Shaping a minibinder against a Fluviicoccus protein

The target is a surface-adhesin protein E-like domain-containing protein from Fluviicoccus, or possibly one domain of it: MRILPLALLAALPLLAHAETWSPAASRDGDTWTVDTDSIKSLTVAGKTVKQVSVRAKYKEITEDLGRQYNEVQTTDIYDCAGNTSATREEKQSLSGKPVHSRTTPDDQLEYIDIFPNTASADIAKVVCGK

The starting binder has 76 residues: RRWTPEEFREALRQMAANAIFSSRDPEESAAELFELIRYGRREEELSPAQARDTLEYFAPASGSDYYEIRDRLRKR

Here is the predicted structure of the unmutated complex.
Amino acid sequence: MRILPLALLAALPLLAHAETWSPAASRDGDTWTVDTDSIKSLTVAGKTVKQVSVRAKYKEITEDLGRQYNEVQTTDIYDCAGNTSATREEKQSLSGKPVHSRTTPDDQLEYIDIFPNTASADIAKVVCGK
Amino acid sequence: RRWTPEEFREALRQMAANAIFSSRDPEESAAELFELIRYGRREEELSPAQARDTLEYFAPASGSDYYEIRDRLRKR
């Protein structure tokens, strides 16, 4: 009796879910980490942009639009050439419990300038290779 | 009046340009920053991270520190 089929099934899921969370920014007890395995290139309007998953953990609870959270995980889009970024997906949590999530359609993404000396500027160094 | 997304982004760019290239009354600059950030968050034109980046960048140029601006933006 062979058990080879079970060994084959166990190997495939591990390859599909690799994540590597690396520190990218820290300010006043708040931290931002990026999943460097999630960085991938996309083409939008003839220009290459980078997509990345980011985790922000805040020292203090943020109260915003009637919600409380201290953790945010985002799927961000970085236009490295234009020095702008947008947020495709946002998931807010309070001490590990989901509070709110939002996904923005591509034609509604708001690309905002990446200002110097900010968390987004530090993340861009990791994502865009500066 | 409600801004289009393009009008909001242009307002943010104009504030950044003025903070870099012109001297302005710090109190007026802080008031403009407050209104822009509140509008952007309420209309979901800024994510929480983008609002924080905006505060971090503009607070010194407006004559205020980051914590003063942040505290003024709280709803209560």
């Amino acid at each position: 009796m062979r058990i080879l089929p079970l060994a084959l099934l166990a190997a495939l899921p591990l390859l599909a879910h690799a994540e590597t969370w690396s520190p990218a920014a820290s300010r006043d007890g708040d931290t931002w980490t990026v999943d460097t395995d999630s960085i991938k290139s996309l083409t939008v309007a003839g220009k290459t942009v980078k997509q990345v998953s980011v985790r922000a953990k805040y020292k203090e609870i943020t109260e915003d639009l009637g919600r409380q959270y201290n953790e945010v995980q985002t799927t961000d889009i970085y236009d490295c050439a234009g020095n702008t970024s947008a947020t495709r997906e946002e998931k807010q949590s309070l001490s590990g419990k989901p509070v709110h999530s939002r996904t923005t359609p591509d034609d509604q993404l708001e690309y905002i300038d990446i200002f110097p000396n900010t968390a987004s500027a530090d993340i861009a160094k990791v994502v865009c290779g500066k | 009046r409600r801004w289009t997304p393009e009008e909001f982004r242009e307002a943010l760019r104009q504030m950044a340009a003025n903070a870099i290239f012109s001297s302005r009354d710090p109190e007026e600059s802080a008031a403009e920053l407050f209104e822009l950030i509140r509008y952007g968050r309420r209309e979901e034109e800024l994510s929480p991270a983008q609002a924080r980046d905006t505060l971090e960048y503009f607070a010194p140029a407006s004559g205020s520190d980051y914590y003063e601006i942040r505290d003024r933006l709280r709803k209560r």

The target's site mixes charged residues, including Arg27, Asp30, Asp64 and Glu110, with hydrophobic surfaces at Trp32, Tyr69, Ile112 and Phe115. The binder meets it mainly with helix 1, helix 3 and the loop before helix 3. All structures and outcomes here are computed predictions, untested by experiment. Each candidate is made from, and compared with, the best design so far, called the reference, and its swaps carry forward only if it scores above it.

1. What happens with S47D and P48A? Result: the candidate scores far below the reference and has no reliable placement. Binder Ser47 lay near target Glu90, which may repel an aspartate, while alanine offers less surface than binder Pro48 laid against target Tyr69 and Glu90. Either swap could be responsible.

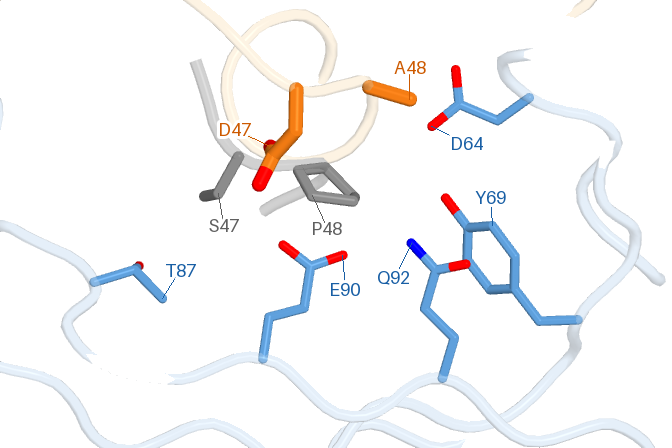
S47D and P48A near target Tyr69, Thr87 and Glu90, with old side chains gray, new ones orange and target residues blue. Dashes in these pictures mark polar contacts in a single prediction; a bond that most other predictions lack is treated as absent in the text.

2. How do R41Y, T54M and R70H fare? Result: they score below the reference, and the binding mode is uncertain. The binder arginines formed salt bridges with target Asp64 and Glu60, so lost charge is a plausible cause. Methionine also adds bulk where binder Thr54 grazed target Phe115.

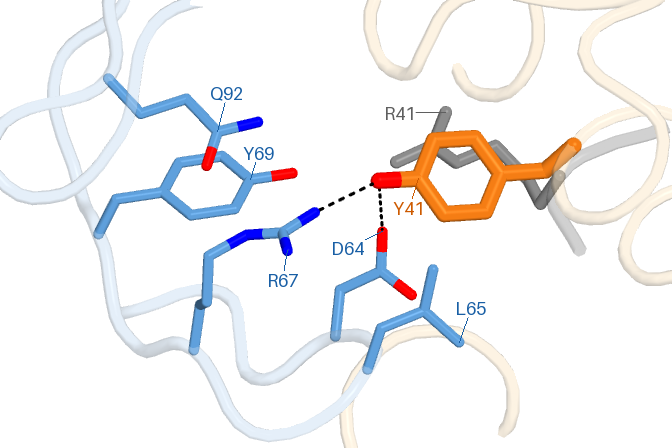
R41Y beside target Asp64, Leu65 and Tyr69.

3. What about R9K, P48L and R52H? Result: this candidate scores above the reference and replaces it. Binder Lys9 keeps the salt bridge to target Glu110 and adds a hydrogen bond to the target backbone at Tyr111. On helix 3, Leu48 reaches beyond the old proline, packing against target Asp64, Val72 and Gln92 as well as Tyr69. Binder His52 trades target Asp30 and Trp32 for packing with Tyr58 and a hydrogen bond to Tyr69. Fuller packing may help, but the credit cannot be divided.

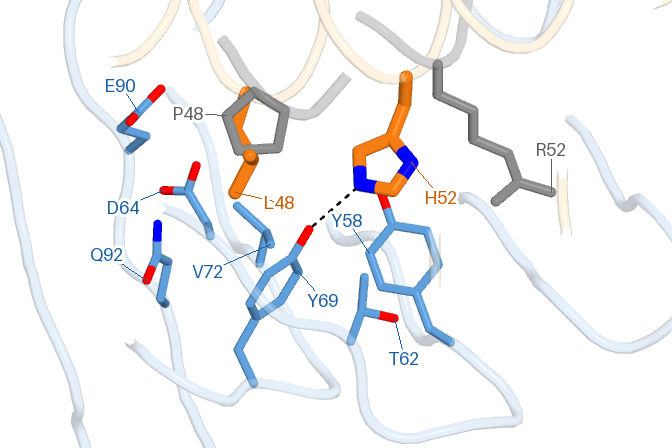
P48L and R52H among target Tyr58, Asp64, Tyr69 and Val72.

4. Where do Q50I, E56L and R74T lead? Result: far below the reference, with no dependable fit. Binder Gln50 hydrogen-bonded to the target backbone at Ser85 and Glu110, which isoleucine's side chain cannot do. Binder Glu56 paired with target Arg27, and binder Arg74 rested on target Thr62, so there are several possible causes.

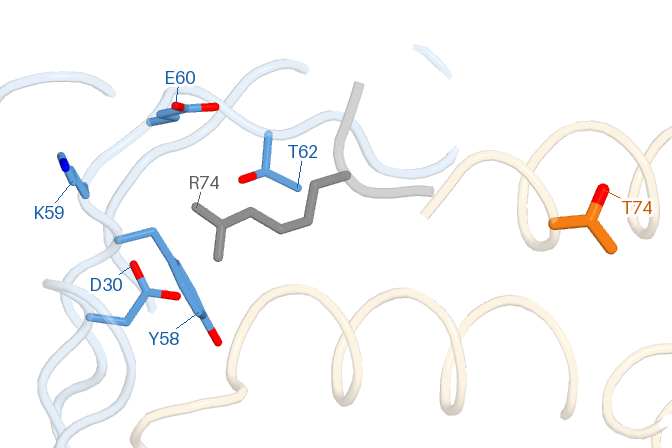
R74T near target Glu60 and Thr62.

5. What follows from E45D and R70P? Result: the pair scores far below the reference and cannot be placed reliably. Binder Glu45 only brushed target Glu110 and Ile112, as binder Arg70 did target Asp28. Those contacts explain little, though proline may disrupt helix 4.

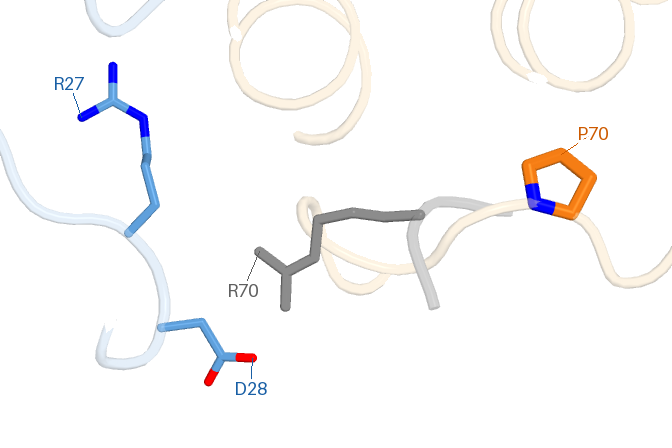
R70P beside target Arg27 and Asp28.

6. How do R41D, A49R and Y57W compare? Result: they score far below the reference, leaving the complex unresolved. Binder Arg41 bridged to target Asp64 and Glu90, which would probably repel aspartate. The other swaps enlarge side chains facing target Thr87, Phe115 and Pro116 and could crowd them.

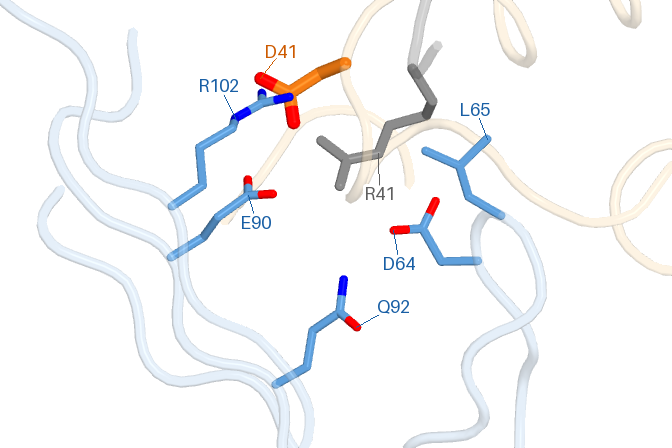
R41D near target Asp64, Glu90 and Arg102.

7. What does E45L do alone? Result: it scores above the reference and is kept. Like the glutamate, this loop leucine only skims target Glu110 and Ile112, so the contacts do not explain the gain. Removing a negative charge near target Glu110 may contribute.

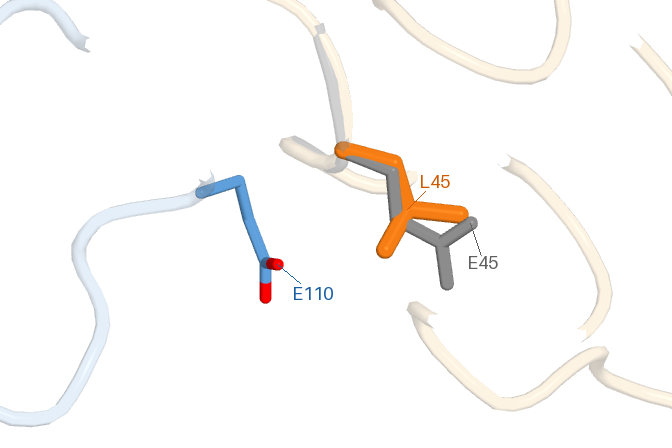
E45L beside target Glu110.

8. And A49I with E56R? Result: the score falls far below the reference, without a trustworthy placement. Arginine puts a positive charge where binder Glu56 paired with target Arg27, and isoleucine adds branched bulk near target Thr87. Repulsion or crowding could be at work.

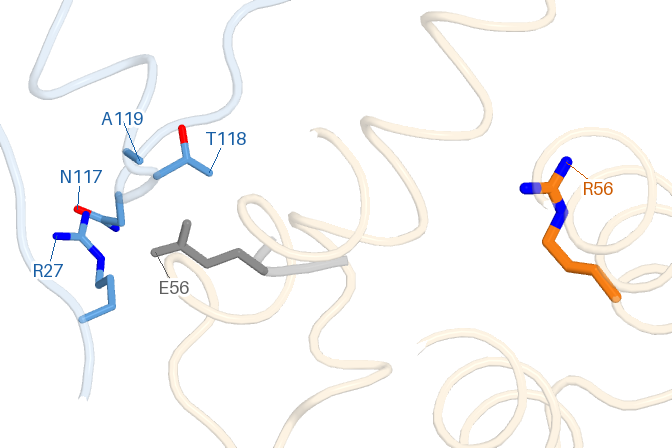
E56R near target Arg27, Thr118 and Ala119.

9. What comes of E44G? Result: it scores about level with the reference and is not kept. Binder Glu44 lay against target Arg102, which glycine hardly reaches, while binder Tyr67 gains packing with target Asp30. The glutamate seems dispensable at this stage.

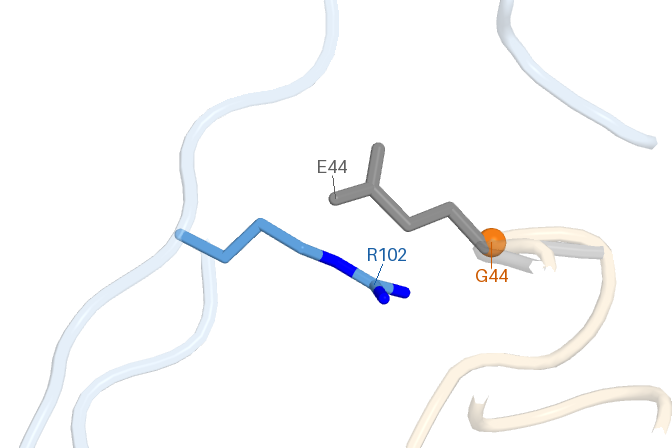
E44G beside target Arg102.

10. How about L45R and E56G? Result: this candidate scores far below the reference. Binder Arg45 gains a salt bridge to target Glu110, but binder Pro5 and Lys9 lose their contacts with that residue. Binder Gly56 also gives up target Arg27, Thr118 and Ala119. A new salt bridge has to be weighed against what disappears around it.

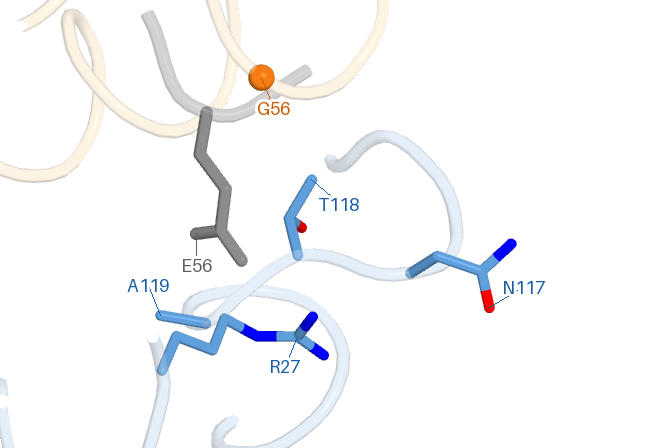
E56G near target Arg27, Thr118 and Ala119.

11. What do P60D and R74F bring? Result: they score above the reference, and both carry forward. Binder Pro60 had no lasting contact, whereas aspartate hydrogen-bonds to target Asn117. On helix 4, Phe74 keeps the arginine's packing with target Thr62 and extends it to Glu63. Either addition might account for the gain.

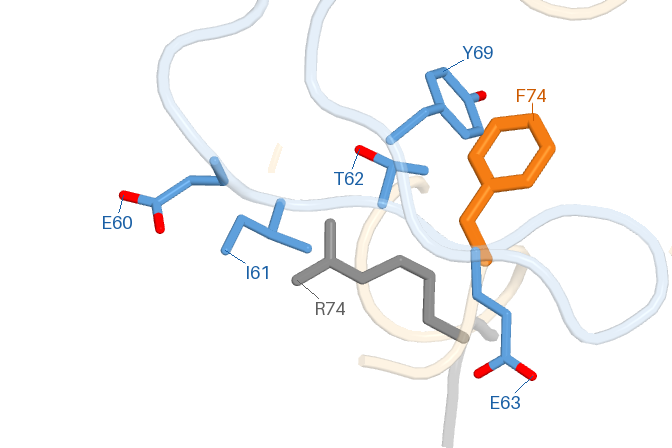
R74F beside target Thr62 and Glu63.

12. What if E56L is made by itself? Result: it scores above the reference and is adopted. Leucine gives up the salt bridge to target Arg27 and the hydrogen bond to target Ala119, but packs against both, along with target Trp32 and Thr118. This patch appears to suit a hydrophobic side chain. Candidate 4's drop may therefore involve its other swaps, although the reference has changed since.

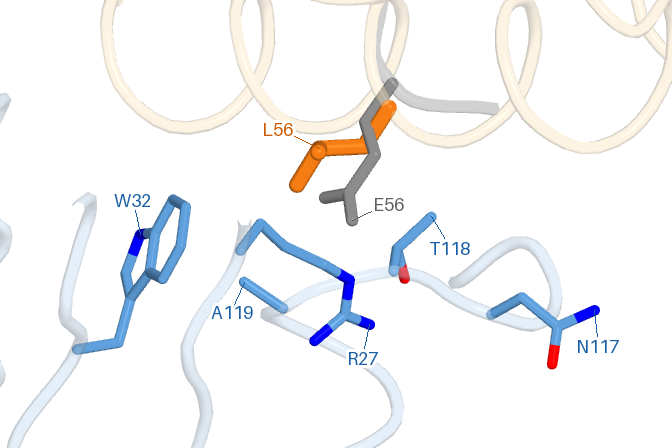
E56L among target Arg27, Trp32, Thr118 and Ala119.

13. How do A16R and Y67F turn out? Result: they score far below the reference, with no convincing bound arrangement. Arginine may not fit where binder Ala16 met target Phe115. Binder Tyr67 hydrogen-bonded to target Asp30 and the target backbone at Arg27 and Asp28, presumably through the hydroxyl that phenylalanine lacks.

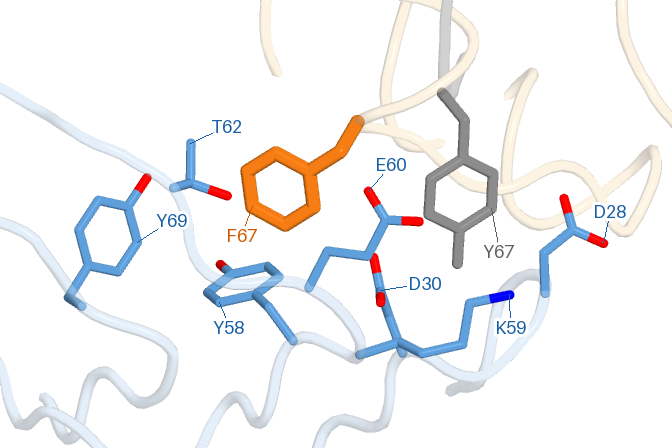
Y67F near target Asp28, Asp30 and Tyr58.

14. What happens with A16F, R41Q and S47H? Result: the trio scores far below the reference, and its placement is uncertain. Glutamine cannot keep binder Arg41's salt bridge to target Asp64, and the new rings replace small side chains that fitted against target Phe115 and Thr87. No single cause is isolated.

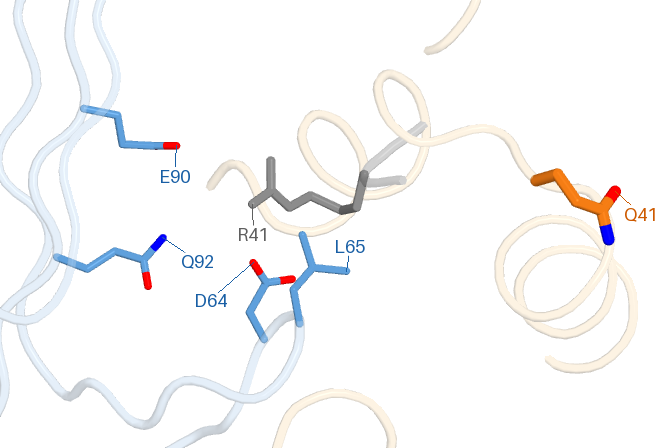
R41Q near target Asp64, Leu65 and Glu90.

15. Where does H52W land? Result: far below the reference, lacking any reliable fit. Binder His52 packed against target Tyr58 and hydrogen-bonded to target Tyr69. Tryptophan is also aromatic, but is probably too large to keep that geometry.

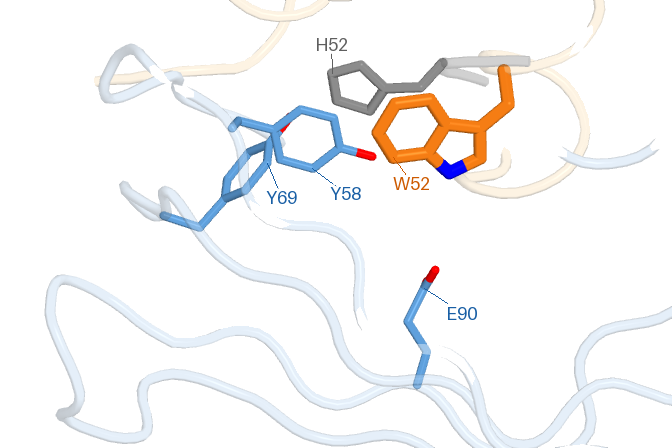
H52W beside target Tyr58, Tyr69 and Glu90.

16. What does F74K change? Result: the candidate scores roughly even with the reference, which stays. Binder Phe74 covered target Thr62, Glu63 and Asp64, while lysine finds no steady partner. Contacts shift elsewhere too, but this packing appears optional.

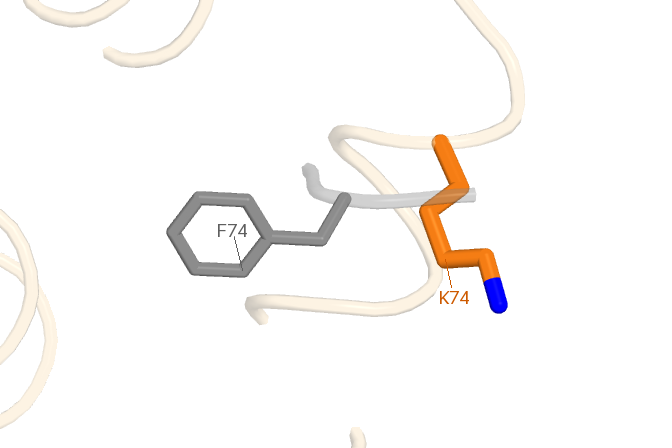
F74K, with no target residue close enough to draw.

17. And P5N with S47F? Result: together they score far below the reference, with no well-defined complex. Binder Pro5 rested on target Glu110, and binder Ser47 hydrogen-bonded to target Thr87. Phenylalanine has no hydroxyl and may crowd the loop, though losing the proline could matter too.

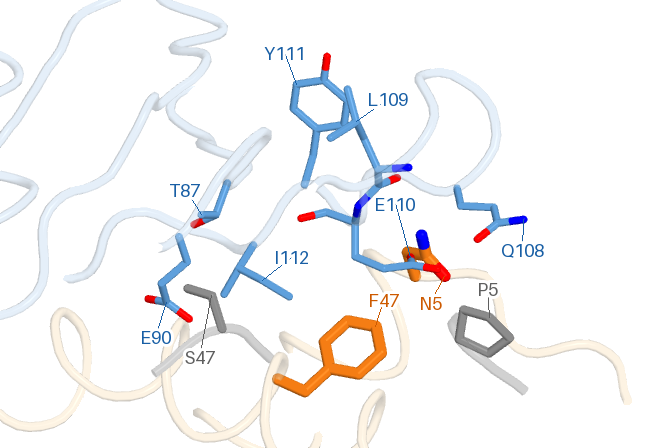
P5N and S47F near target Thr87, Glu110 and Ile112.

18. How does L45A fare? Result: it scores far below the reference, and the binder sits differently. Binder Leu45 by now packs against target Glu110, a contact alanine does not hold. Both are uncharged, so leucine's size seems to matter beyond its lack of charge.

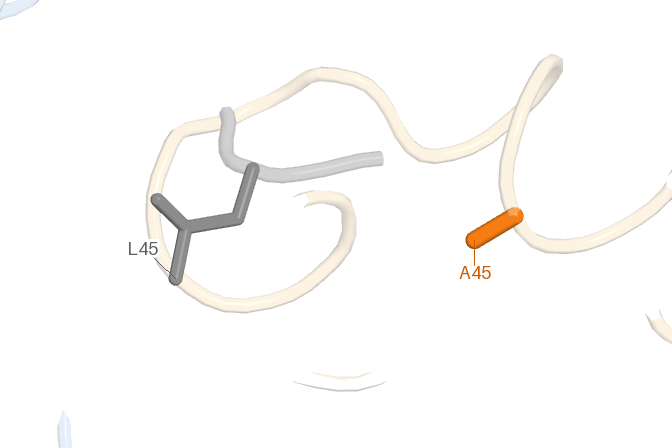
L45A, with no target residue near enough to show.

19. What about A16K? Result: the swap scores far below the reference and yields no dependable placement. Binder Ala16, on helix 1, sat against target Phe115. A long, charged side chain probably suits this close hydrophobic contact poorly.

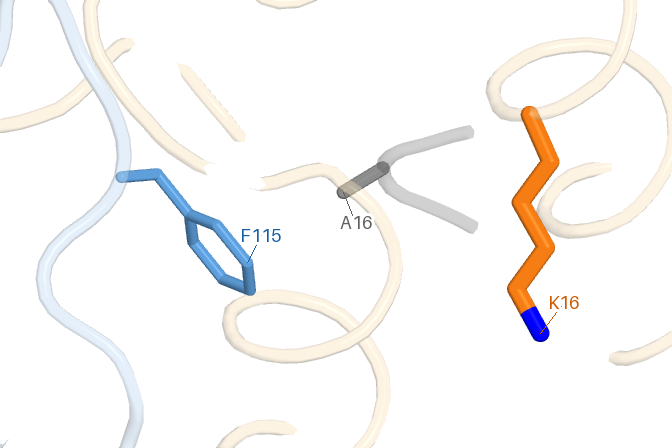
A16K beside target Phe115.

The best design is candidate 12, carrying R9K, E45L, P48L, R52H, E56L, P60D and R74F. It scores far above the start, and its interface is predicted with confidence: RRWTPEEFKEALRQMAANAIFSSRDPEESAAELFELIRYGRREELLSLAQAHDTLLYFADASGSDYYEIRDRLFKR

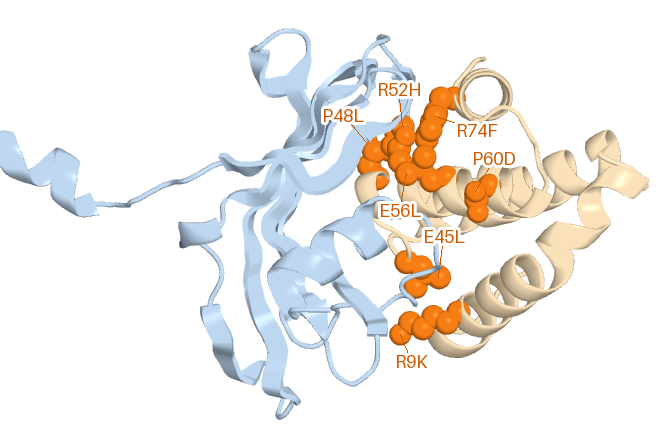
The final complex, with the target pale blue, the binder pale orange and side chains that differ from the start as orange spheres.

For this target, the predictions favor a binder whose helix 3 combines hydrophobic packing with hydrogen bonds. The clearest evidence, from single swaps, supports binder Leu56 against target Arg27 and Trp32, and loop Leu45 against target Glu110. Histidine is preferred to tryptophan at binder position 52, beside target Tyr58 and Tyr69. Binder Lys9, Leu48 and Asp60 make useful-looking contacts, but arrived with other swaps.

Around this core, the favored design keeps positive side chains at binder positions 9, 13 and 41, facing target Glu110, Asp113 and Asp64. Binder Ser47, Gln50, Asp53 and Tyr67 supply hydrogen bonds, while binder Leu12, Leu46 and Tyr57 cover target Ile112 and Phe115. None of these was tested alone. Binder positions 44 and 74 each tolerated a very different side chain.

The predictions disfavor lysine in place of binder Ala16, alanine at 45 and tryptophan at 52. Less certainly, since the swaps came in groups, they also argue against bulk at binder positions 47 and 49, loss of positive charge at 41, arginine or glycine at 56, and proline within helix 4.